# Designing a minibinder against RsbW

The target is the serine-protein kinase RsbW from Listeria monocytogenes serotype 4b.

Target sequence: MATMHDKITLQLPAKPEYVSLGRLSLSGIASRAGFSYEAIEDLKIAVSEAITNSVKHAFKGEDDGEITVEYLIYEDKLEVRVSDNGTSFDLETRKQEIGPYEVGEDAEMMRIGGLGLFLIETLMDDVKLYYDEGVSVVMTKYINEKQVEENAKSIST

Starting binder: SDPETLAELRERAARNLAQRAAGDPMGEKLIAILIEFLEKFIAMVEAGEDPNLTEEERQELLRQAREILAALKQ

The predicted pose of the binder on its target:
């Protein structure tokens, strides 16, 4: 049973200069959670991509842009949620996807998500997009996933 | 202190992935899939005239995508 230990929430102005705060917070959180240096680098990049995309979409000439970053810490994984509260202008996309995004040949999703979503999908173990009043990106990375899962399979009956 | 740009983070991510995959057959297959996907992405950006992108933004996106591709192929 995956039990959440802690939840840390940052509310940031939707401005480029605050992307690094979300990334630095992630580094400290992931280090304390026991991620390898390699995994922390992947997490830093994915979080930076997600926040940067939210800043671009949330702040279209409005002064009320805000980004919420949530770090949900479990015994075996970290879940990071990045949500915008900006205008719905970027929400006029022609496609929505709910559930895991798979690396594929969907040209419209590549155009909508761009290079950032491609990298997030590549670096994270799971990525989910939610379309509502804004866009939320939920990213998951397991601690030492391949080693732990392989050992568990070998032992279990 | 030296805040890293997103372009620098992207290129380093690709380099780290390629280094991790070296000598691992499963990792090398993943890298090959990522290269093929990125090549399709670049082709789409080159071919499409997205009215939401300026020419400068389009060229910068292509530059970054090609840097990532080069890092994956190291």
């Amino acid at each position: 049973m995956a039990t959440m230990h802690d939840k840390i929430t940052l509310q940031l102005p939707a401005k480029p200069e605050y992307v690094s705060l979300g990334r630095l917070s992630l580094s400290g959180i992931a280090s304390r959670a026991g991620f390898s240096y390699e995994a922390i680098e992947d997490l830093k990049i994915a979080v930076s991509e997600a926040i940067t995309n939210s800043v671009k979409h949330a702040f279209k000439g409005e002064d009320d842009g805000e980004i919420t970053v949530e770090y949900l810490i479990y015994e075996d994984k970290l879940e990071v949620r990045v949500s915008d509260n900006g205008t719905s202008f970027d929400l006029e996309t022609r496609k929505q996807e709910i559930g895991p995004y798979e690396v594929g040949e969907d040209a419209e999703m590549m155009r909508i998500g761009g290079l950032g979503l491609f990298l997030i999908e590549t670096l994270m173990d799971d990525v989910k997009l939610y379309y509502d009043e804004g866009v939320s990106v939920v990213m998951t990375k397991y601690i030492n996933e391949k080693q732990v899962e392989e050992n568990a399979k070998s032992i279990s009956t | 202190s030296d805040p890293e740009t997103l372009a620098e983070l992207r290129e380093r991510a690709a380099r780290n992935l390629a280094q991790r995959a070296a000598g691992d057959p499963m990792g090398e297959k993943l890298i090959a899939i990522l290269i093929e996907f990125l090549e399709k992405f670049i082709a789409m950006v080159e071919a499409g005239e997205d009215p939401n992108l300026t020419e400068e933004e389009r060229q910068e996106l292509l530059r970054q995508a090609r840097e990532i591709l080069a890092a994956l192929k190291q």

Every structure and binding change here is a computational prediction, not an observation.

## Design 1: Asn16 to Lys, Leu17 to Asn, Leu34 to Trp, Leu38 to Trp

Binder Leu17, in helix 1, rests on target Thr122 and Leu123, and Leu34, in helix 2, on Phe118 and Thr122. The other two make glancing contacts. Do these substitutions make a stronger or weaker candidate?

Result: Weaker, the prediction suggests, with no reliable pose. Losing a hydrophobic contact while adding two bulky rings may spoil the fit.

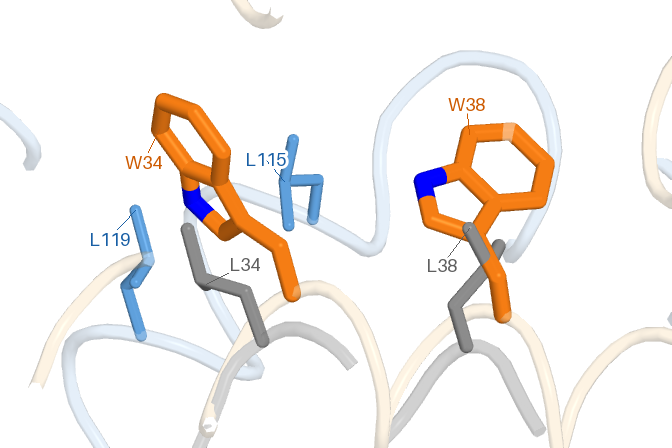
Leu34 to Trp and Leu38 to Trp, overlaid near target Leu115 and Leu119, with old side chains gray, new ones orange and target residues blue. In every panel, a dashed line is a polar contact in that particular model; the discussion ignores those that don't recur across predictions.

## Design 2: Met26 to Glu, Leu34 to Gln, Phe41 to Val, Met44 to Ala

Binder Leu34, Phe41 and Met44 line helix 2, covering target residues including Ala107, Met110, Leu115 and Phe118. Is this variant a stronger binder?

Result: No, it is predicted to be far weaker, and its placement is uncertain. Smaller or polar side chains probably cover this greasy surface poorly.

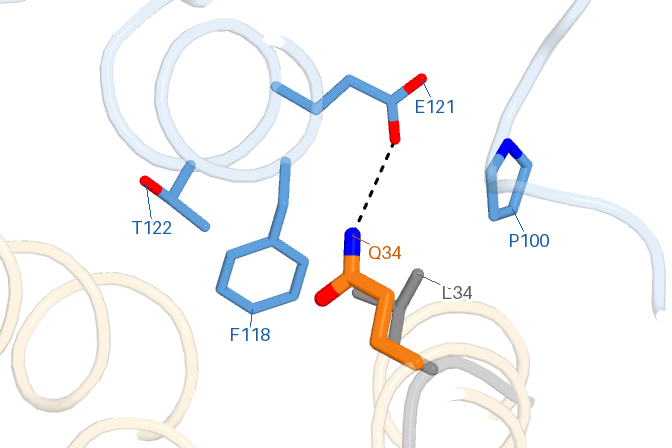
Leu34 to Gln, overlaid near target Phe118 and Thr122.

## Design 3: Pro3 to Ala, Thr5 to Ile, Met26 to Glu, Leu34 to Phe

Of these binder residues, only Leu34 steadily touches the target. Is this an upgrade on the best design so far?

Result: No, it is a predicted sideways move, so the start stays. Phe34 meets target Phe118 and Leu119, but the pose shifts and helix 1 loses contacts, perhaps cancelling any gain.

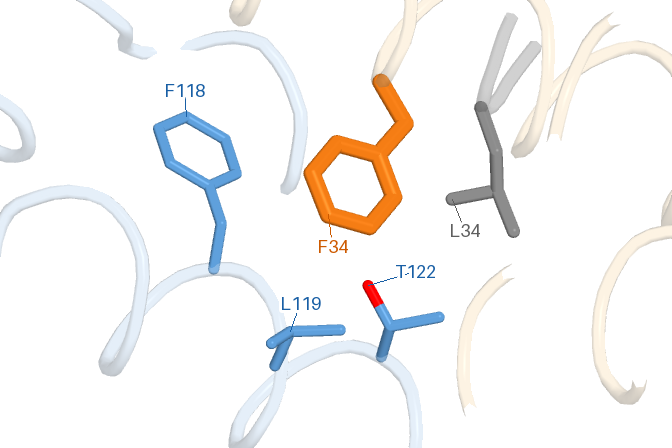
Leu34 to Phe beside target Phe118, Leu119 and Thr122.

## Design 4: Leu6 to Asn, Met44 to Leu, Gln64 to Trp

Binder Leu6 lies against target Ser48, Glu49 and Thr52, and Met44 against Ala107 and Met110. Would binding be weaker or stronger?

Result: Far weaker, by the prediction. No dependable pose emerges, so contacts cannot explain the loss.

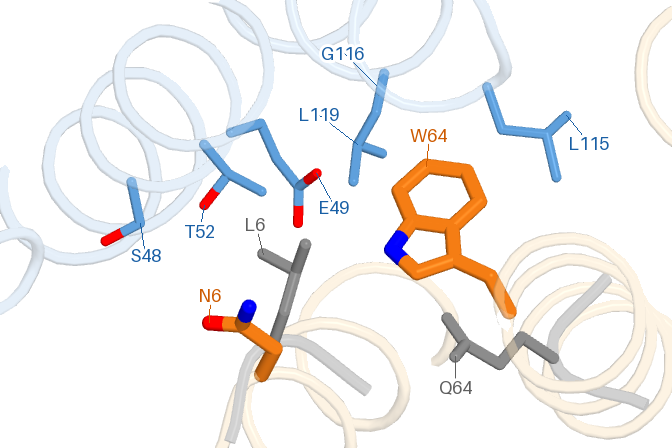
Gln64 to Trp and Leu6 to Asn, with target Glu49, Thr52 and Leu115.

## Design 5: Leu34 to His, Lys40 to Asp, Asp50 to Gln

Binder Leu34 covers target Phe118 and Thr122, Lys40 has no steady partner, and Asp50 grazes target Arg111. Would you keep this variant or drop it?

Result: Drop it; predicted binding suffers badly. The pose is uncertain, but histidine may be too polar for the surface around target Phe118.

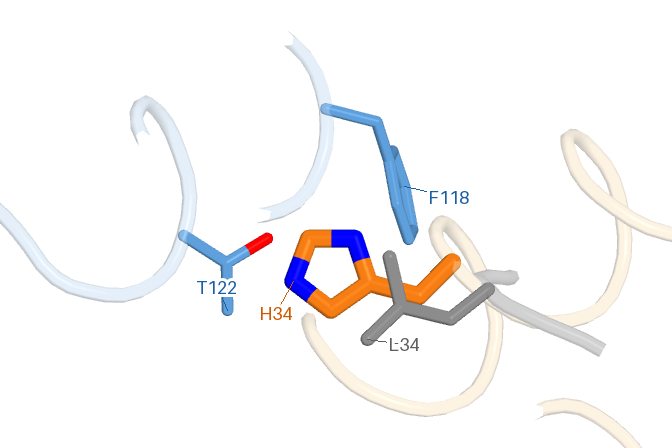
Leu34 to His beside target Phe118 and Thr122.

## Design 6: Phe41 to Met, Met44 to Val, Asp50 to Trp

Binder Phe41 touches target Met110, Gly114 and Leu115, with Met44 and the loop residue Asp50 nearby. Is this candidate stronger or weaker?

Result: Slightly weaker, the model suggests. Trp50 reaches target Met110, Arg111 and Gly114, perhaps partly compensating as Met41 releases Met110 and Val44 loses steady contact.

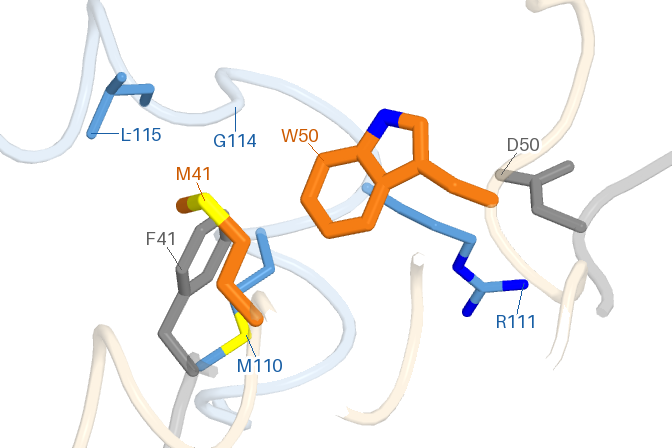
Phe41 to Met and Asp50 to Trp, with target Met110, Arg111, Gly114 and Leu115.

## Design 7: Leu6 to Lys, Arg10 to Tyr, Asn16 to His

Binder Arg10 lies across target Leu115 and Leu119 and forms a salt bridge with Glu49, which binder Leu6 also touches. Is this a stronger binder?

Result: No, it is predicted to be weaker, without a trustworthy pose. Tyrosine cannot keep the salt bridge, but no single substitution can be blamed.

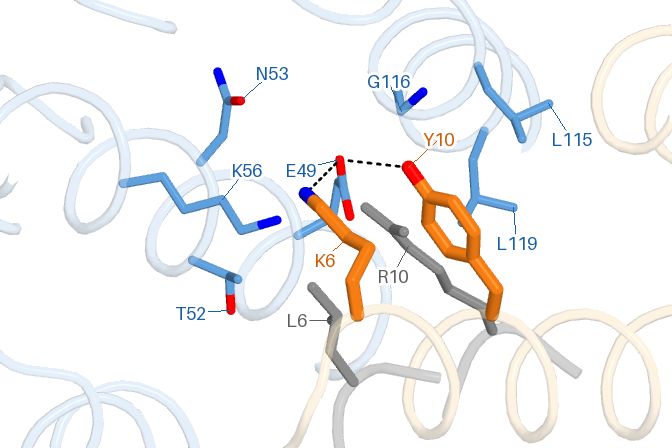
Arg10 to Tyr and Leu6 to Lys, with target Glu49, Thr52 and Leu119.

## Design 8: Glu4 to Ala, Phe41 to Leu, Gln64 to Glu

Only binder Phe41 makes substantial contact here, over target Met110, Gly114 and Leu115. Is this an upgrade?

Result: No, it is a large predicted downgrade with an unsettled pose. Glycine has no side chain, so a broad ring may cover the surface at Gly114 better than leucine does.

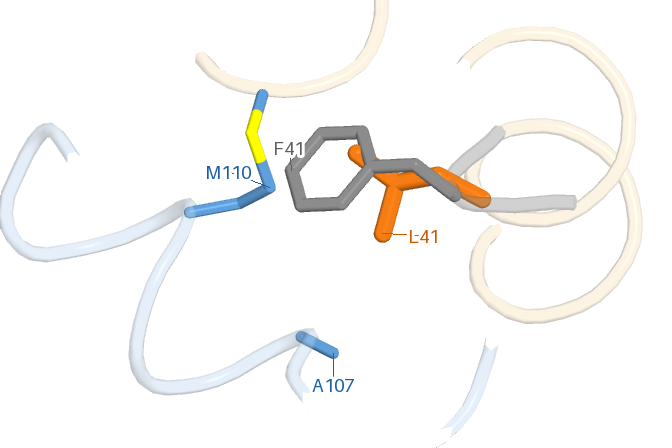
Phe41 to Leu, overlaid near target Ala107 and Met110.

## Design 9: Leu9 to Met, Ala13 to Phe, Leu34 to His, Met44 to Val

Binder Leu9 touches target Arg23 and Ile45, and Ala13 nestles against Ile45 and Leu123. Two hydrophobic contacts from helix 2 also change. Would binding weaken or strengthen?

Result: It is expected to weaken greatly. The placement is unreliable, though phenylalanine may overfill alanine's space.

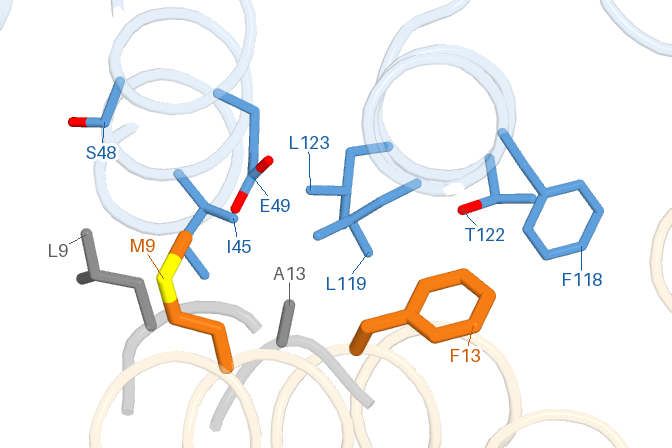
Ala13 to Phe and Leu9 to Met, with target Ile45, Leu119 and Leu123.

## Design 10: Leu30 to Lys, Phe41 to Tyr, Met44 to Phe, Ala71 to Ile

Binder Phe41 and Met44 share target Met110, while Leu30 and Ala71 lack steady partners. Keep it or drop it?

Result: Keep it; predicted binding improves greatly, and all four substitutions carry forward. Phe44 spans target Ala107, Met110 and now Arg111, Tyr41 covers Gly114 and Leu115, and Lys30 brushes Thr122. Broader aromatic coverage is a plausible reason, though no substitution is tested alone.

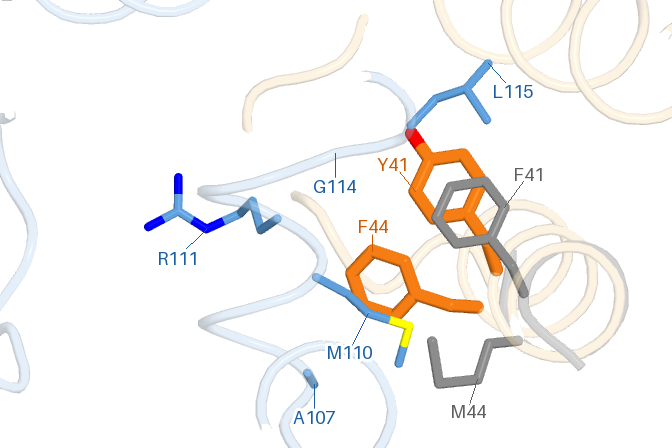
Phe41 to Tyr and Met44 to Phe, with target Ala107, Met110, Arg111, Gly114 and Leu115.

## Design 11: Asp2 to Gln, Leu6 to Gln, Ile68 to Leu

Binder Asp2 grazes target Arg23, Leu6 touches Glu49 and Thr52, and Ile68, in helix 3, meets Leu115. Is this candidate stronger or weaker than design 10?

Result: Weaker, it seems from the model. Gln6 hydrogen-bonds to target Glu49 and Leu68 retains Leu115, but binder Ala13 leaves target Ile45. The contacts do not clearly explain the decline.

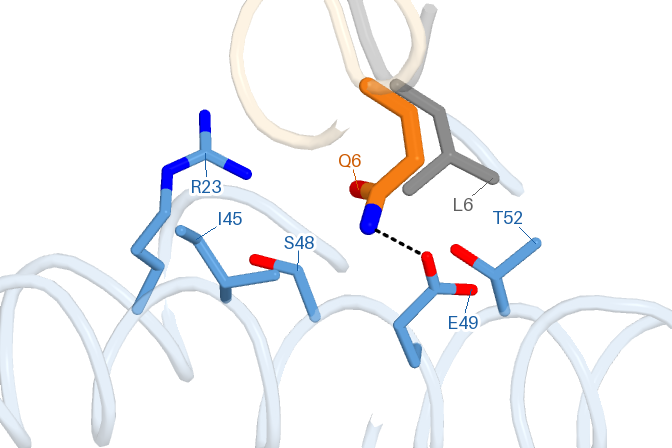
Leu6 to Gln beside target Ser48, Glu49 and Thr52.

## Design 12: Arg12 to Tyr, Asn16 to Phe, Tyr41 to Phe

Binder Arg12 pairs with target Glu41, which Asn16 skims, and binder Tyr41 covers target Gly114 and Leu115. Does this variant bind more strongly?

Result: No, far more weakly in the prediction. The binder sits differently, with Tyr12 on target Glu49, Leu115 and Leu119, and Phe16 on Ile45. The added rings may draw helix 1 into a poorer arrangement.

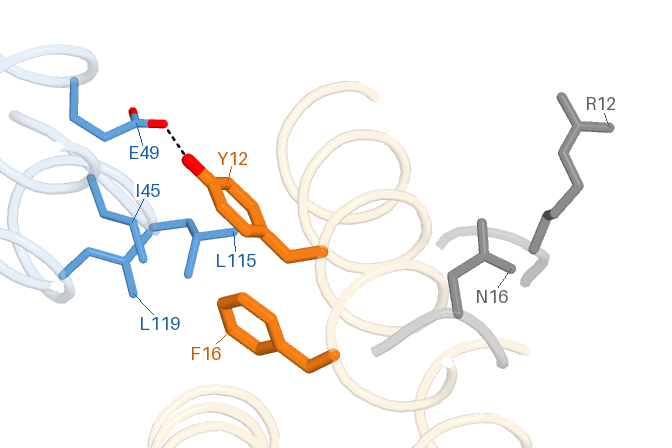
Arg12 to Tyr and Asn16 to Phe, overlaid near target Ile45, Glu49, Leu115 and Leu119.

## Design 13: Ala13 to Val, Asn16 to Tyr, Phe37 to Val

Binder Ala13 fits against target Ile45 and Leu123, and Phe37 bridges Met110 and Phe118. Is this an upgrade?

Result: No, it is a steep predicted downgrade. In a different pose, Val13 has no steady contact and Val37 retains only target Phe118. Crowding at 13 and lost reach at 37 could both contribute.

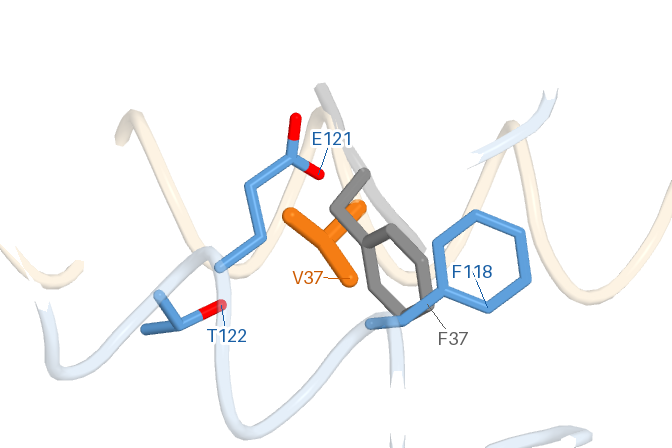
Phe37 to Val, overlaid near target Phe118, Glu121 and Thr122.

## Design 14: Asp2 to Ser, Arg10 to Leu, Arg12 to Asn

Binder Arg10 and Arg12 form salt bridges with target Glu49 and Glu41, respectively. Would this variant be weaker or stronger?

Result: Probably neither; predicted binding is roughly equal, and design 10 stays. The pose shifts, Leu10 meets target Leu115, Phe118 and Leu119, and binder Leu6 joins that patch. Hydrophobic packing may offset the lost bridges.

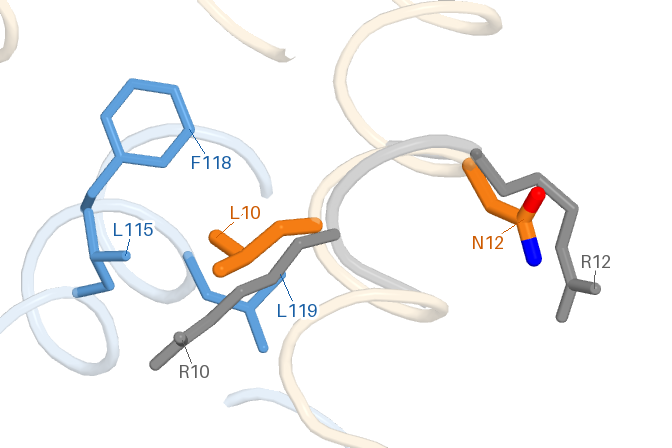
Arg10 to Leu and Arg12 to Asn, overlaid near target Leu115, Phe118 and Leu119.

## Design 15: Asp2 to Gln, Leu6 to Gln, Leu34 to Phe

Binder Leu6 rests on target Glu49 and Thr52, and Leu34 on Phe118 and Thr122. Would you keep or drop this one?

Result: Keep it; predicted binding improves, making this the best design so far. Gln6 hydrogen-bonds to target Glu49, and Phe34 contacts Leu115, Phe118 and Leu119. Design 11 shares both glutamines, which points toward Phe34, although design 3 suggests its value depends on context.

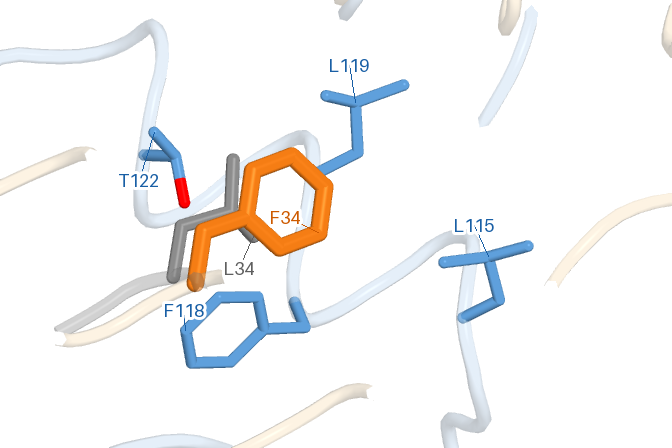
Leu34 to Phe beside target Leu115, Phe118, Leu119 and Thr122.

## Design 16: Arg12 to Gln, Met26 to Gln, Ile68 to Leu

Binder Arg12 pairs with target Glu41, Met26 has no steady partner, and Ile68 touches target Leu115. Is this candidate stronger or weaker?

Result: Stronger, the prediction suggests, so all three substitutions stay. The salt bridge disappears, Leu68 keeps target Leu115 while Phe34 releases it, and binder Phe37 gains target Tyr101. These contacts leave the cause unclear.

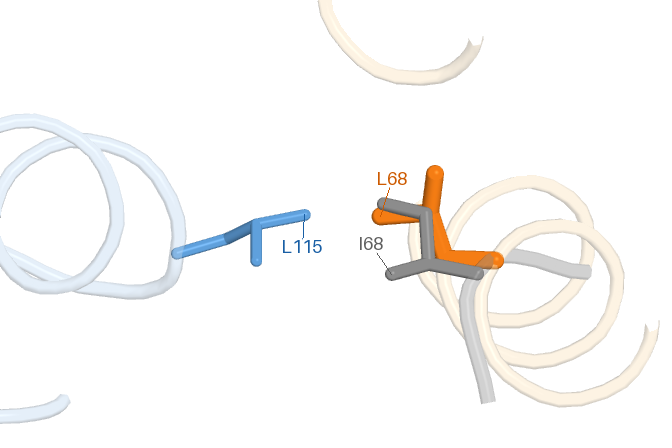
Ile68 to Leu beside target Leu115.

## What does this target want?

Design 16 is the best overall, predicted to bind far better than the start.

Final binder: SQPETQAELREQAARNLAQRAAGDPQGEKKIAIFIEFLEKYIAFVEAGEDPNLTEEERQELLRQARELLAILKQ

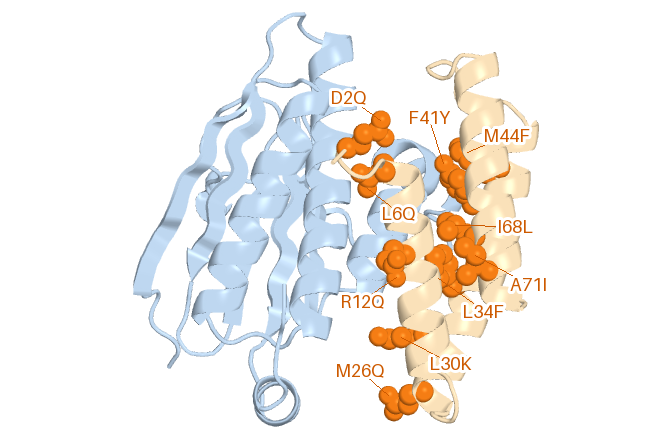
The final complex, with the target pale blue, the binder pale orange and changed side chains as orange spheres.

The predictions favor an aromatic face on binder helix 2. Phe34, Phe37, Tyr41 and Phe44 cover the target's hydrophobic stretch around Met110, Leu115, Phe118 and Leu119, supported by binder Ile33 and Leu68. Binder Lys30 adds a hydrogen bond to the backbone of target Thr122.

On helix 1, they favor a small Ala13 against target Ile45 and a hydrophobic Leu17 against Thr122 and Leu123. Polar residues flank these: binder Gln6 and Arg10 engage target Glu49, and binder Arg20 pairs with target Glu38 and Asp42. The salt bridge from position 12 appears dispensable, and packing may replace the one from position 10.

Because substitutions come in groups, the warnings are inferences. The predictions disfavor designs with polar residues at binder positions 17 or 34, larger residues at 13, added rings at 12 and 16, or smaller aliphatic side chains at 37, 41 and 44.